# Mutating a minibinder against a Eubacteriales methyltransferase

The target is a methyltransferase from Eubacteriales, or possibly one domain of it.

Target sequence: MNKLTIEIYLPAVLQRFDVQVPADMKLSQITQLVSEALAQLSGSLYSADTFPILCDQKSGEILNINMTAWDLGLRNGSRLMLI

Starting binder sequence: MSRRRRRREELEEFREALERFLRRLRREGRRASPRLRRRAELLLELFEIALSTGDAESFRVRIEIEPNGKVRVRKIRRVGGGEEEEEEEEIELD

Predicted starting complex, target first:
């Protein structure tokens, strides 16, 4: 199964995280799993109870959550921001 | 010194990303979520305060998502003294 390692910037904790995801996983599931993991790791500095949004870090474009990482054209080293 | 410089450069990159996102939201006008706009504006204000006060501990976290949805987290901490020491902590979520 193909996996991608992407970089996600989380402004709420001023940190960048490396995230390895299955390329065929939908972004909606990736967003949910990542936001839950970061909420646990941050010790309450970040909350996953708001509708988290993944966007392209450079353009600011909000990514379509119904597409997989592969469909979105993500590759190793892609930079995203979780708001 | 170089760790502080690298962290400062990273934080400037983060600020620019957040500013680009906020500019995009402003251009969308009424279609942009007011909640998301306020959140982005608050984060930028807090970021400016954090940048001016300086020091945040740097560490690396890798999140690994398996095809079945299981999530594992590996936390890698840098240790002072000029050498990196890896500490792996695996956390299973769900």
């Amino acid at each position: 199964m193909n996996k991608l390692t992407i970089e996600i910037y989380l402004p709420a904790v001023l940190q960048r995280f490396d995230v390895q995801v299955p390329a065929d996983m939908k972004l909606s599931q990736i967003t949910q799993l990542v936001s839950e993991a970061l909420a646990q790791l941050s010790g309450s500095l970040y909350s996953a109870d708001t509708f988290p949004i993944l966007c392209d870090q450079k353009s600011g474009e909000i990514l379509n959550i119904n597409m997989t990482a592969w469909d979105l054209g993500l590759r190793n080293g892609s930079r995203l921001m979780l708001i | 010194m170089s760790r502080r410089r690298r962290r400062r450069e990273e934080l400037e990159e983060f600020r620019e990303a957040l500013e680009r996102f906020l500019r995009r939201l402003r251009r969308e006008g009424r279609r942009a979520s007011p909640r998301l706009r306020r959140r982005a504006e608050l984060l930028l204000e807090l970021f400016e305060i954090a940048l001016s006060t300086g020091d945040a501990e740097s560490f690396r976290v890798r999140i690994e998502i398996e095809p079945n949805g299981k999530v594992r987290v590996r936390k890698i901490r840098r240790v002072g003294g000029g050498e990196e020491e890896e500490e792996e902590e695996e956390i299973e979520l769900d």

Nothing here is measured: all structures and effects on binding are computed predictions.

## Candidate 1: R24Y and I63M

The starting design is the first baseline. R24, in its first helix, rests against target G60 and E61. I63, in its first strand, pairs with the backbone of target D18 and Q20 and touches V19 and L38. The binder is altered by R24Y and I63M, and its predicted grip tightens. Both mutations enter the baseline.

Y24 additionally reaches target I62, while M63 keeps the pairing and adds target V34 and A37. Both probably bury more nonpolar surface, though this candidate cannot apportion the gain.

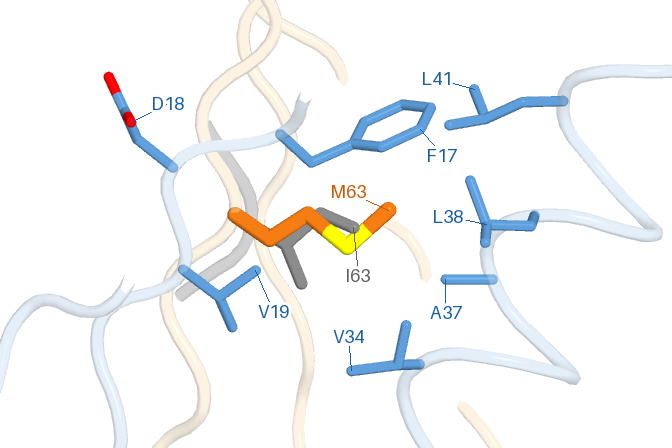
I63M beside target V19, V34, A37 and L38, with the old side chain gray, the new one orange and target residues blue. These views use one predicted model apiece and draw its polar contacts as dashes; only those that persist from model to model count as bonds in the text.

## Candidate 2: R7L and I91T

Binder R7, in the first helix, hydrogen-bonds to the backbone of target L14. I91, in the third strand, lies against target A37, Q40 and L41. The computed verdict on R7L with I91T is detrimental, and the baseline stands.

L7 makes no lasting contact, and T91 only grazes target L41. A leucine side chain cannot donate a hydrogen bond, which may explain the loss, although the two mutations are not separated.

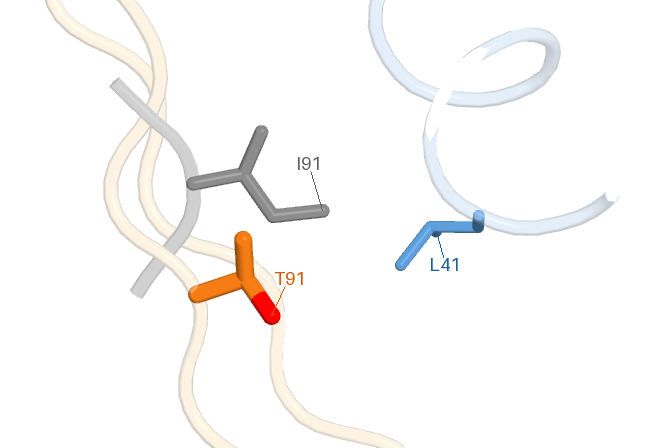
I91T near target L41, with the old binder laid onto the new pose.

## Candidate 3: F59Y

F59, in the binder's first strand, hydrogen-bonds through its backbone to target Q15. Compared with the baseline, the F59Y variant is judged equivalent in predicted binding and is not kept.

Tyrosine retains the bond and leans against target Q15. That extra contact with a polar side chain apparently adds little.

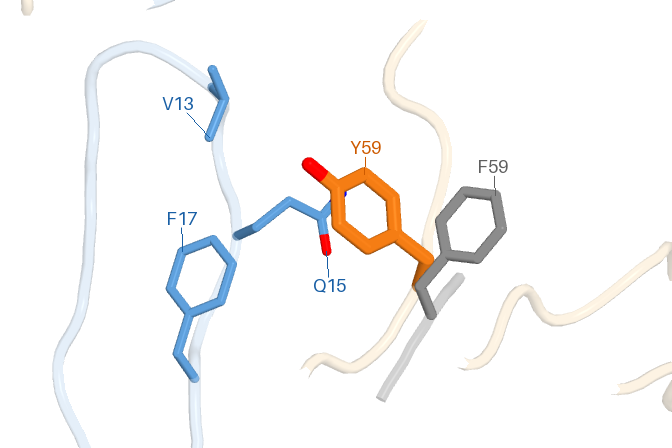
F59Y with target V13, Q15 and F17.

## Candidate 4: V61N

Binder V61, in the first strand, touches target F17 and pairs with the backbone of D18. V61N is predicted to be probably tighter than the baseline and is carried forward.

N61 preserves both interactions and adds hydrogen bonds to target Q15 and the backbone of R16. Its short amide seems to satisfy polar groups that valine cannot, outweighing the contacts lost between binder M63 and target L38 and between binder I65 and target V21.

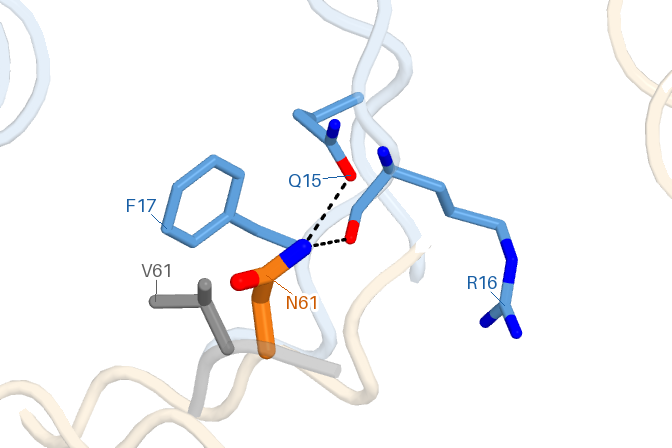
V61N alongside target Q15, R16 and F17.

## Candidate 5: F14M, A56V, R62H and I65L

F14, in the binder's first helix, meets target Y9, L14, Q15 and R16, while loop residue A56 has no stable partner. In the first strand, R62 skims target T5, D18 and Q20, and I65 sits among target V19, P22, M25 and L33. Introducing F14M, A56V, R62H and I65L leaves the modelled grip as it was, so none is adopted.

M14 gives up target R16, V56 finds target L14, and H62 settles against target D18. L65 trades target P22 for V21 and I30. Small gains and losses may cancel, or each mutation may matter little.

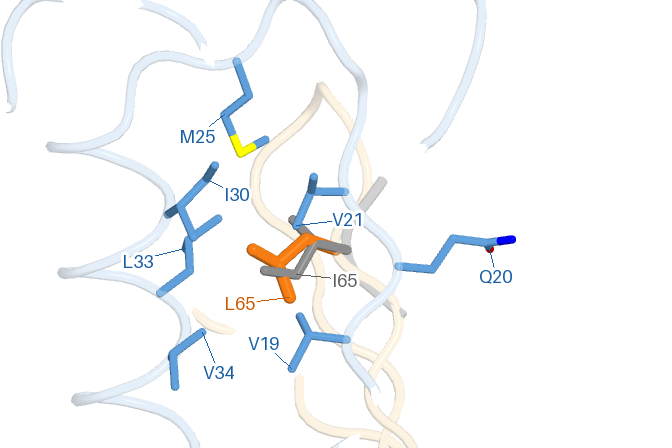
I65L among target V19, V21, M25, I30 and L33.

## Candidate 6: L18V, Y24L, M63F and I91N

In the binder's first helix, L18 touches target P11, M81 and I83, and Y24 covers target G60 to I62. On the strands, M63 meets target F17, V19, V34 and A37, and I91 meets target A37, Q40 and L41. The predicted verdict on L18V, Y24L, M63F and I91N is strongly detrimental. The baseline stays.

V18 retains only target P11, L24 loses target I62, and N91 disengages. F63 exchanges target V34 for L38 and L41, and binder N61 loses both side-chain hydrogen bonds. Thinner helix packing and a strand disturbed by the rigid ring could both contribute.

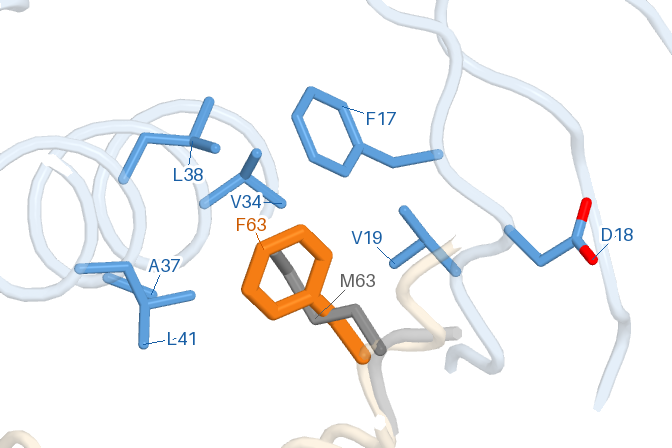
M63F amid target F17, V19, V34, A37, L38 and L41.

## Candidate 7: R62H

Binder R62 makes only glancing contact with target T5, D18 and Q20. Set against the baseline, R62H alone gives equivalent computed binding and is left aside.

H62 rests on target D18, while binder L18 loses target I83. Arginine's charge appears to contribute little here, despite the nearby aspartate.

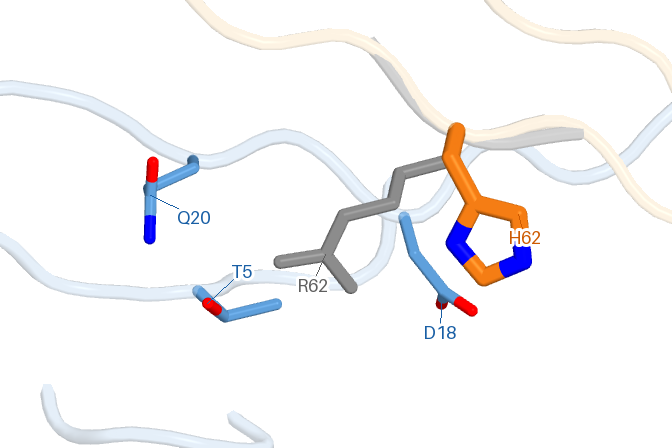
R62H opposite target T5, D18 and Q20.

## Candidate 8: M63I

Binder M63 spans target F17 and V19 on a strand and V34 and A37 on a helix. M63I, which restores the starting residue, is flagged by the prediction as probably looser. Methionine stays.

I63 keeps the backbone pairing, but its side chain reaches only target V19 and L38. Contacts also shift elsewhere, including loss of the bond from binder E13 to target Y9. This single mutation suggests that a long, flexible chain fills the space between strand and helix better than a β-branched one.

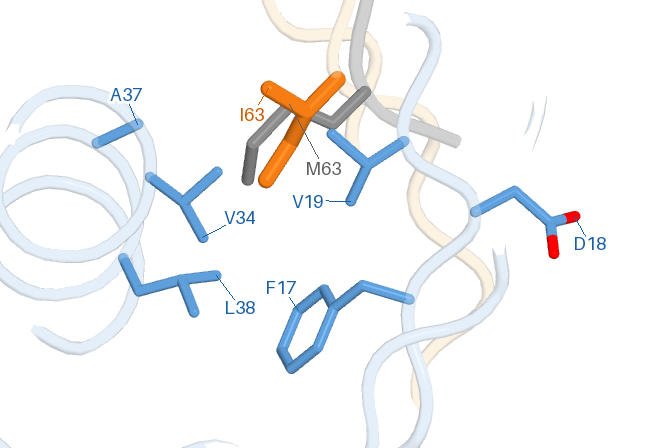
M63I with target F17, V19, V34, A37 and L38.

## Candidate 9: R39V and I65W

R39, in the binder's second helix, forms a salt bridge with target D49 and touches I83. Binder I65 pairs with the backbone of target Q20 and nestles among V19, P22, M25 and L33. With R39V and I65W, the predicted grip loosens greatly, and both are discarded.

The binder shifts position. W65 holds no persistent contact, V39 merely brushes target I83, and binder N61 loses its side-chain bonds. Tryptophan is plausibly too large for the pocket, but removing the arginine may share the blame.

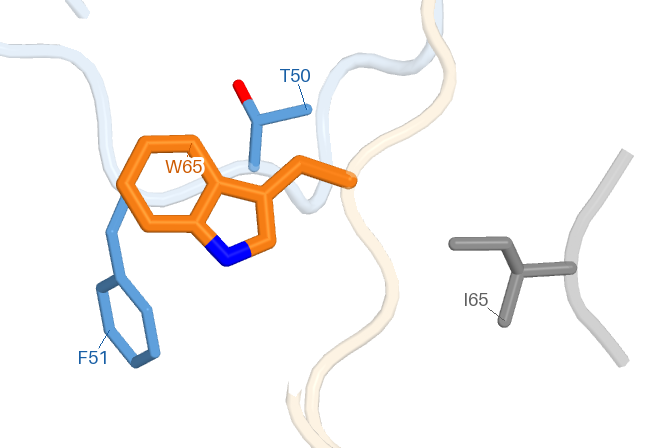
I65W with target T50 and F51, the old binder laid onto the new pose.

## Candidate 10: R39L and M63S

Binder R39 engages target D49 and I83, while M63 fills the space beside target F17, V19, V34 and A37. For R39L with M63S, the modelled verdict is severely detrimental, leaving the baseline unchanged.

L39 still touches target I83 but cannot form the salt bridge. S63 makes backbone bonds to target D18, V19 and Q20, yet supplies none of methionine's packing. Strand pairing apparently cannot compensate for the combined loss of charge and nonpolar bulk.

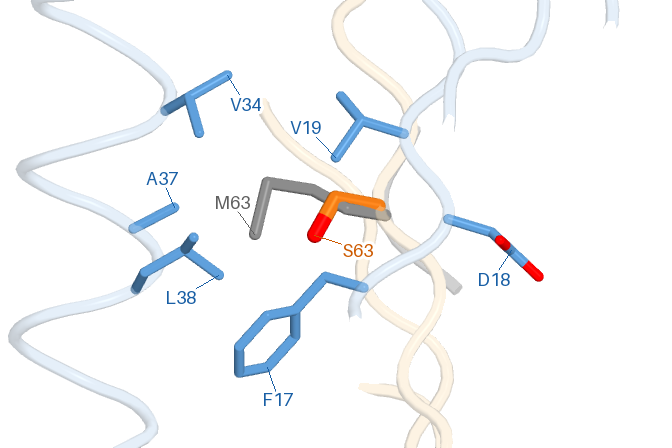
M63S near target F17, D18, V19, V34 and A37.

## Candidate 11: R62W and E89K

Binder R62 lies just within reach of target T5, D18 and Q20, and E89, in the third strand, touches target L41. The R62W and E89K variant is weighed against the baseline. Its predicted binding is equivalent, and it is not retained.

W62 covers all three neighbours, K89 keeps target L41, and binder E64 gains a salt bridge to target K3. Contacts on this polar face may barely repay the cost of displacing water.

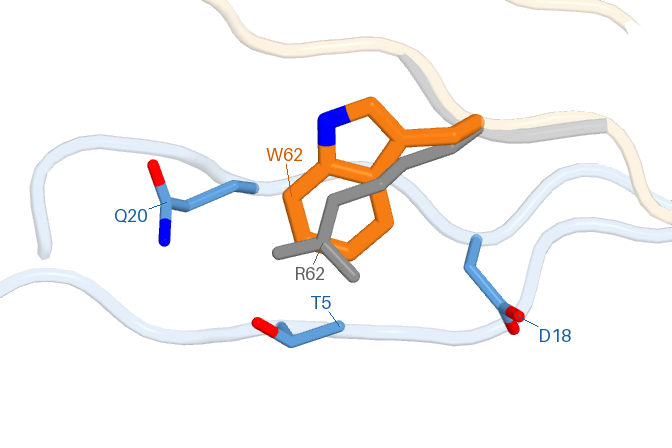
R62W beside target T5, D18 and Q20.

## Candidate 12: L43V, F59Y, R62H and E92L

L43, in the binder's second helix, touches target P11 and A12. On the strands, F59 grazes target Q15, R62 skims target T5, D18 and Q20, and E92 has no regular partner. Together, L43V, F59Y, R62H and E92L are modelled as probably tighter, and all four join the baseline.

V43 adds target I83. Along the same helix, binder L46 reaches target A12, A50 reaches target L14, and R39 bonds to the backbone of target I83. H62 meets target D18, while Y59 and L92 gain nothing. Since F59Y and R62H were each neutral alone, closer seating of the helix over the smaller valine is a reasonable inference, though L43V is not isolated.

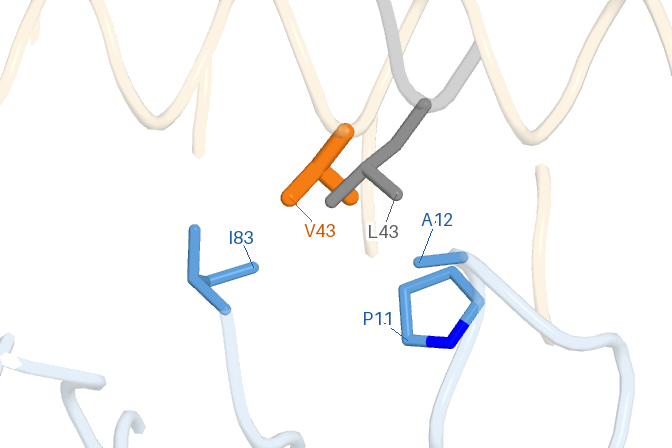
L43V facing target P11, A12 and I83.

## Candidate 13: R35M, R39H, F47L and G69V

In the binder's second helix, R35 touches target F51, R39 bonds to the backbones of target L45 and I83, and F47 covers target P11 and L14. G69, in the second strand, scarcely reaches target L33. Altering the binder by R35M, R39H, F47L and G69V sharply loosens its expected grip. None is kept.

V69 gains firmer contact with target L33, but M35 disengages, H39 makes neither backbone bond, and L47 loses target P11. The recently gained contacts of binder V43, L46 and A50 also vanish, suggesting that the whole helix sits less snugly.

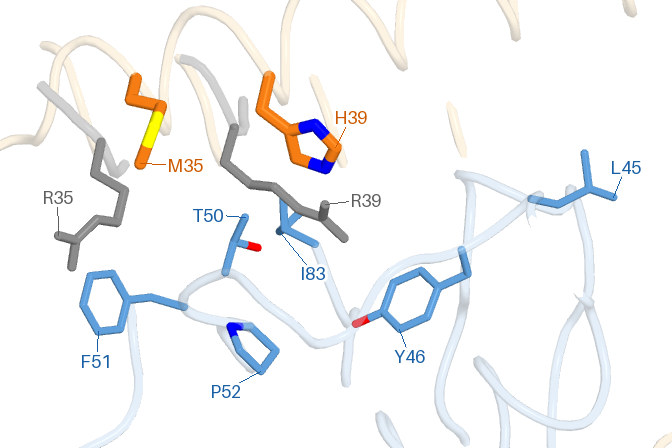
R39H and R35M near target L45, Y46, T50, F51 and I83.

## Candidate 14: F14M and I91D

Binder F14 now contacts target Y9, P11, L14 and Q15, and I91 lies along target A37, Q40 and L41. The computed verdict on F14M with I91D is beneficial, making this the new baseline.

M14 keeps all but target P11, D91 has no sustained contact, and binder R7 gains packing against target L14. These contacts do not explain the improvement, and neither mutation can be credited alone. They do suggest that the packing of I91 is dispensable.

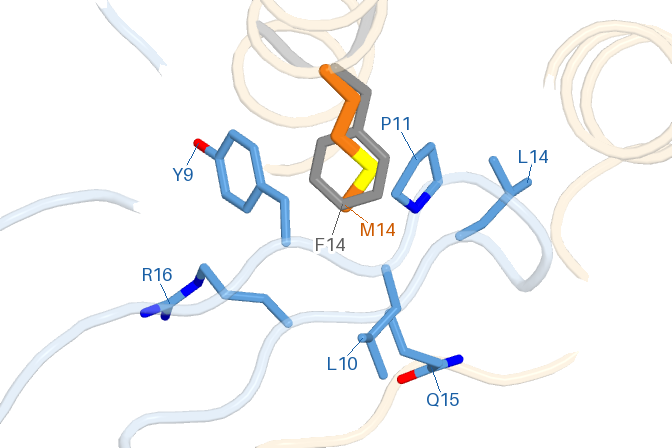
F14M among target Y9, P11, L14 and Q15.

## Candidate 15: F47V and L93F

Binder F47 rests on target P11 and L14, while L93, in the third strand, brushes target A37 and Q40. Against the baseline, the F47V and L93F variant is judged equivalent in modelled binding and is passed over.

V47 keeps only target L14, and F93 hardly reaches target Q40. Binder M14 picks up target P11, perhaps compensating for the smaller side chain at binder position 47.

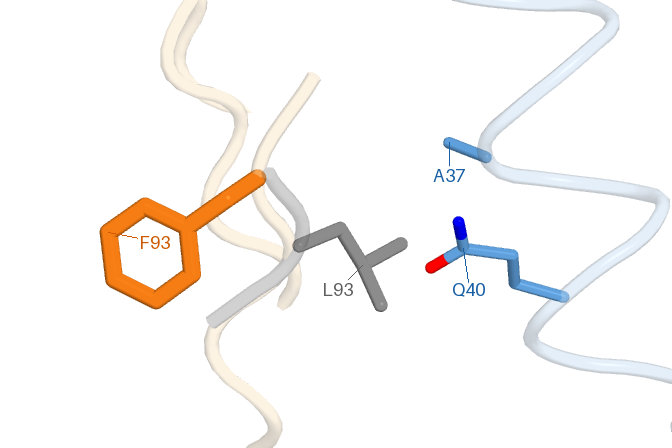
L93F near target A37 and Q40.

## Candidate 16: R7H and L93F

Binder R7 lies against target L14 and bonds to its backbone, whereas L93 has only marginal contact with target A37 and Q40. R7H with L93F is predicted to be probably looser, so the baseline holds.

Neither new residue engages the target consistently. Because L93F was tolerated in the preceding candidate, R7H is the likelier cause: histidine seems too short to reach the backbone carbonyl. This agrees with the earlier candidate containing R7L.

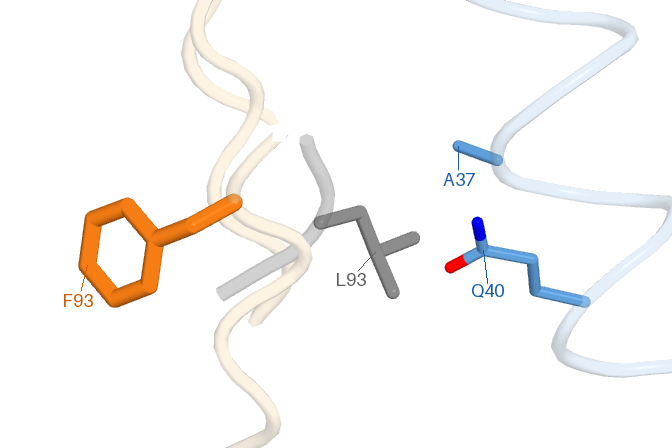
L93F in this candidate, with target A37 and Q40.

## Candidate 17: E10Y and L36Y

E10, in the binder's first helix, forms a salt bridge with target R16. L36, in the second, touches target I53. The binder receives E10Y and L36Y, and its computed grip loosens. Both are dropped.

Y10 contacts target Y9 and R16 and bonds to the backbones of Q15 and R16, while Y36 adds target I62. However, the salt bridge disappears, binder R7 releases target L14, and binder R60 sits near the like-charged target R16. These costs probably exceed the value of the added contacts.

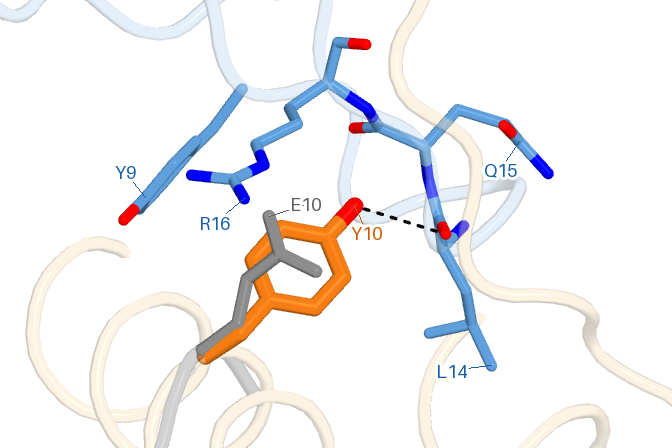
E10Y beside target Y9, L14, Q15 and R16.

## Candidate 18: Y24N and N61Q

Binder Y24 lies across target G60, E61 and I62, and the amide of N61 bonds to target Q15 and the backbone of R16. The predicted verdict on Y24N with N61Q is detrimental, and neither is adopted.

N24 replaces ring packing with hydrogen bonds to the backbones of target S59 and G60. Q61 keeps the bond to target Q15 but loses that to R16, possibly because an extra methylene misplaces the amide. Either mutation could account for the result.

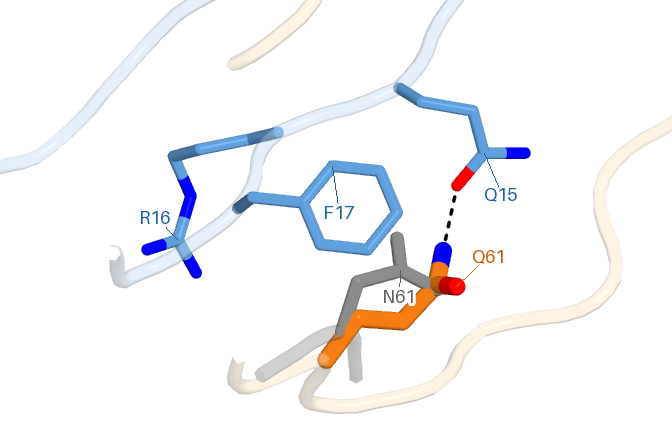
N61Q alongside target Q15, R16 and F17.

## Candidate 19: L11K, A40L, N61Q and P67N

In the binder's helices, L11 touches target L14 and A40 grazes target I83. N61 bonds to target Q15 and R16, and loop residue P67 meets target P22. The variant carrying L11K, A40L, N61Q and P67N is compared with the baseline. Its predicted binding is worse, and it is set aside.

K11, L40 and N67 keep their predecessors' partners, while Q61 again misses the backbone of target R16. The recurrence points toward amide reach, although the other mutations may carry costs of their own.

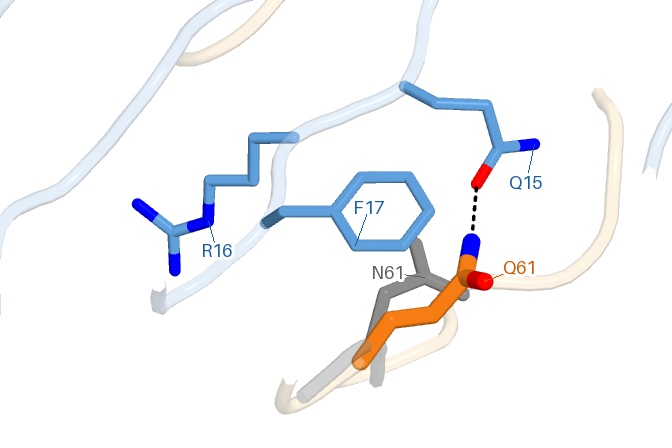
N61Q in this candidate, with target Q15, R16 and F17.

## The resulting design

Candidate 14 is the best overall, with far better predicted binding than the starting design. It carries F14M, R24Y, L43V, F59Y, V61N, R62H, I63M, I91D and E92L.

Final binder sequence: MSRRRRRREELEEMREALERFLRYLRREGRRASPRLRRRAELVLELFEIALSTGDAESYRNHMEIEPNGKVRVRKIRRVGGGEEEEEEEEDLLD

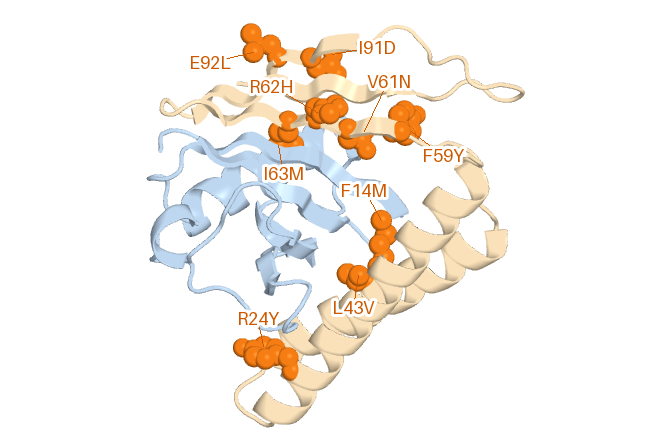
The whole final complex, with the target pale blue, the binder pale orange and side chains that differ from the start as orange spheres.

## What this target wants from a binder

The predictions favor a binder strand that pairs with the backbone of target D18 and Q20 and carries closely fitted side chains. Single mutations give the clearest support for asparagine at binder position 61, bonding to target Q15 and R16, and methionine at 63, reaching between the target's strand and helix. Position 65 appears to suit a medium aliphatic residue such as isoleucine or leucine.

The binder's helices cover a second surface, where preferences are inferred from combined mutations. Nonpolar M14, L18, F21 and V43 meet the patch around target Y9, P11, M81 and I83, and Y24 extends the cover over target G60 to I62. Around these, the predictions favor arginines at binder positions 7 and 39 to reach backbone carbonyls, and glutamate at 10 opposite target R16.

They disfavor isoleucine at binder position 63 and combinations that put serine or phenylalanine there, place tryptophan at 65, lengthen the amide at 61, or replace R7, E10 or R39. Binder positions 59, 62, 89, 91 and 93 appear more permissive. Added contact alone is a poor guide, especially when it costs a well-placed hydrogen bond or salt bridge.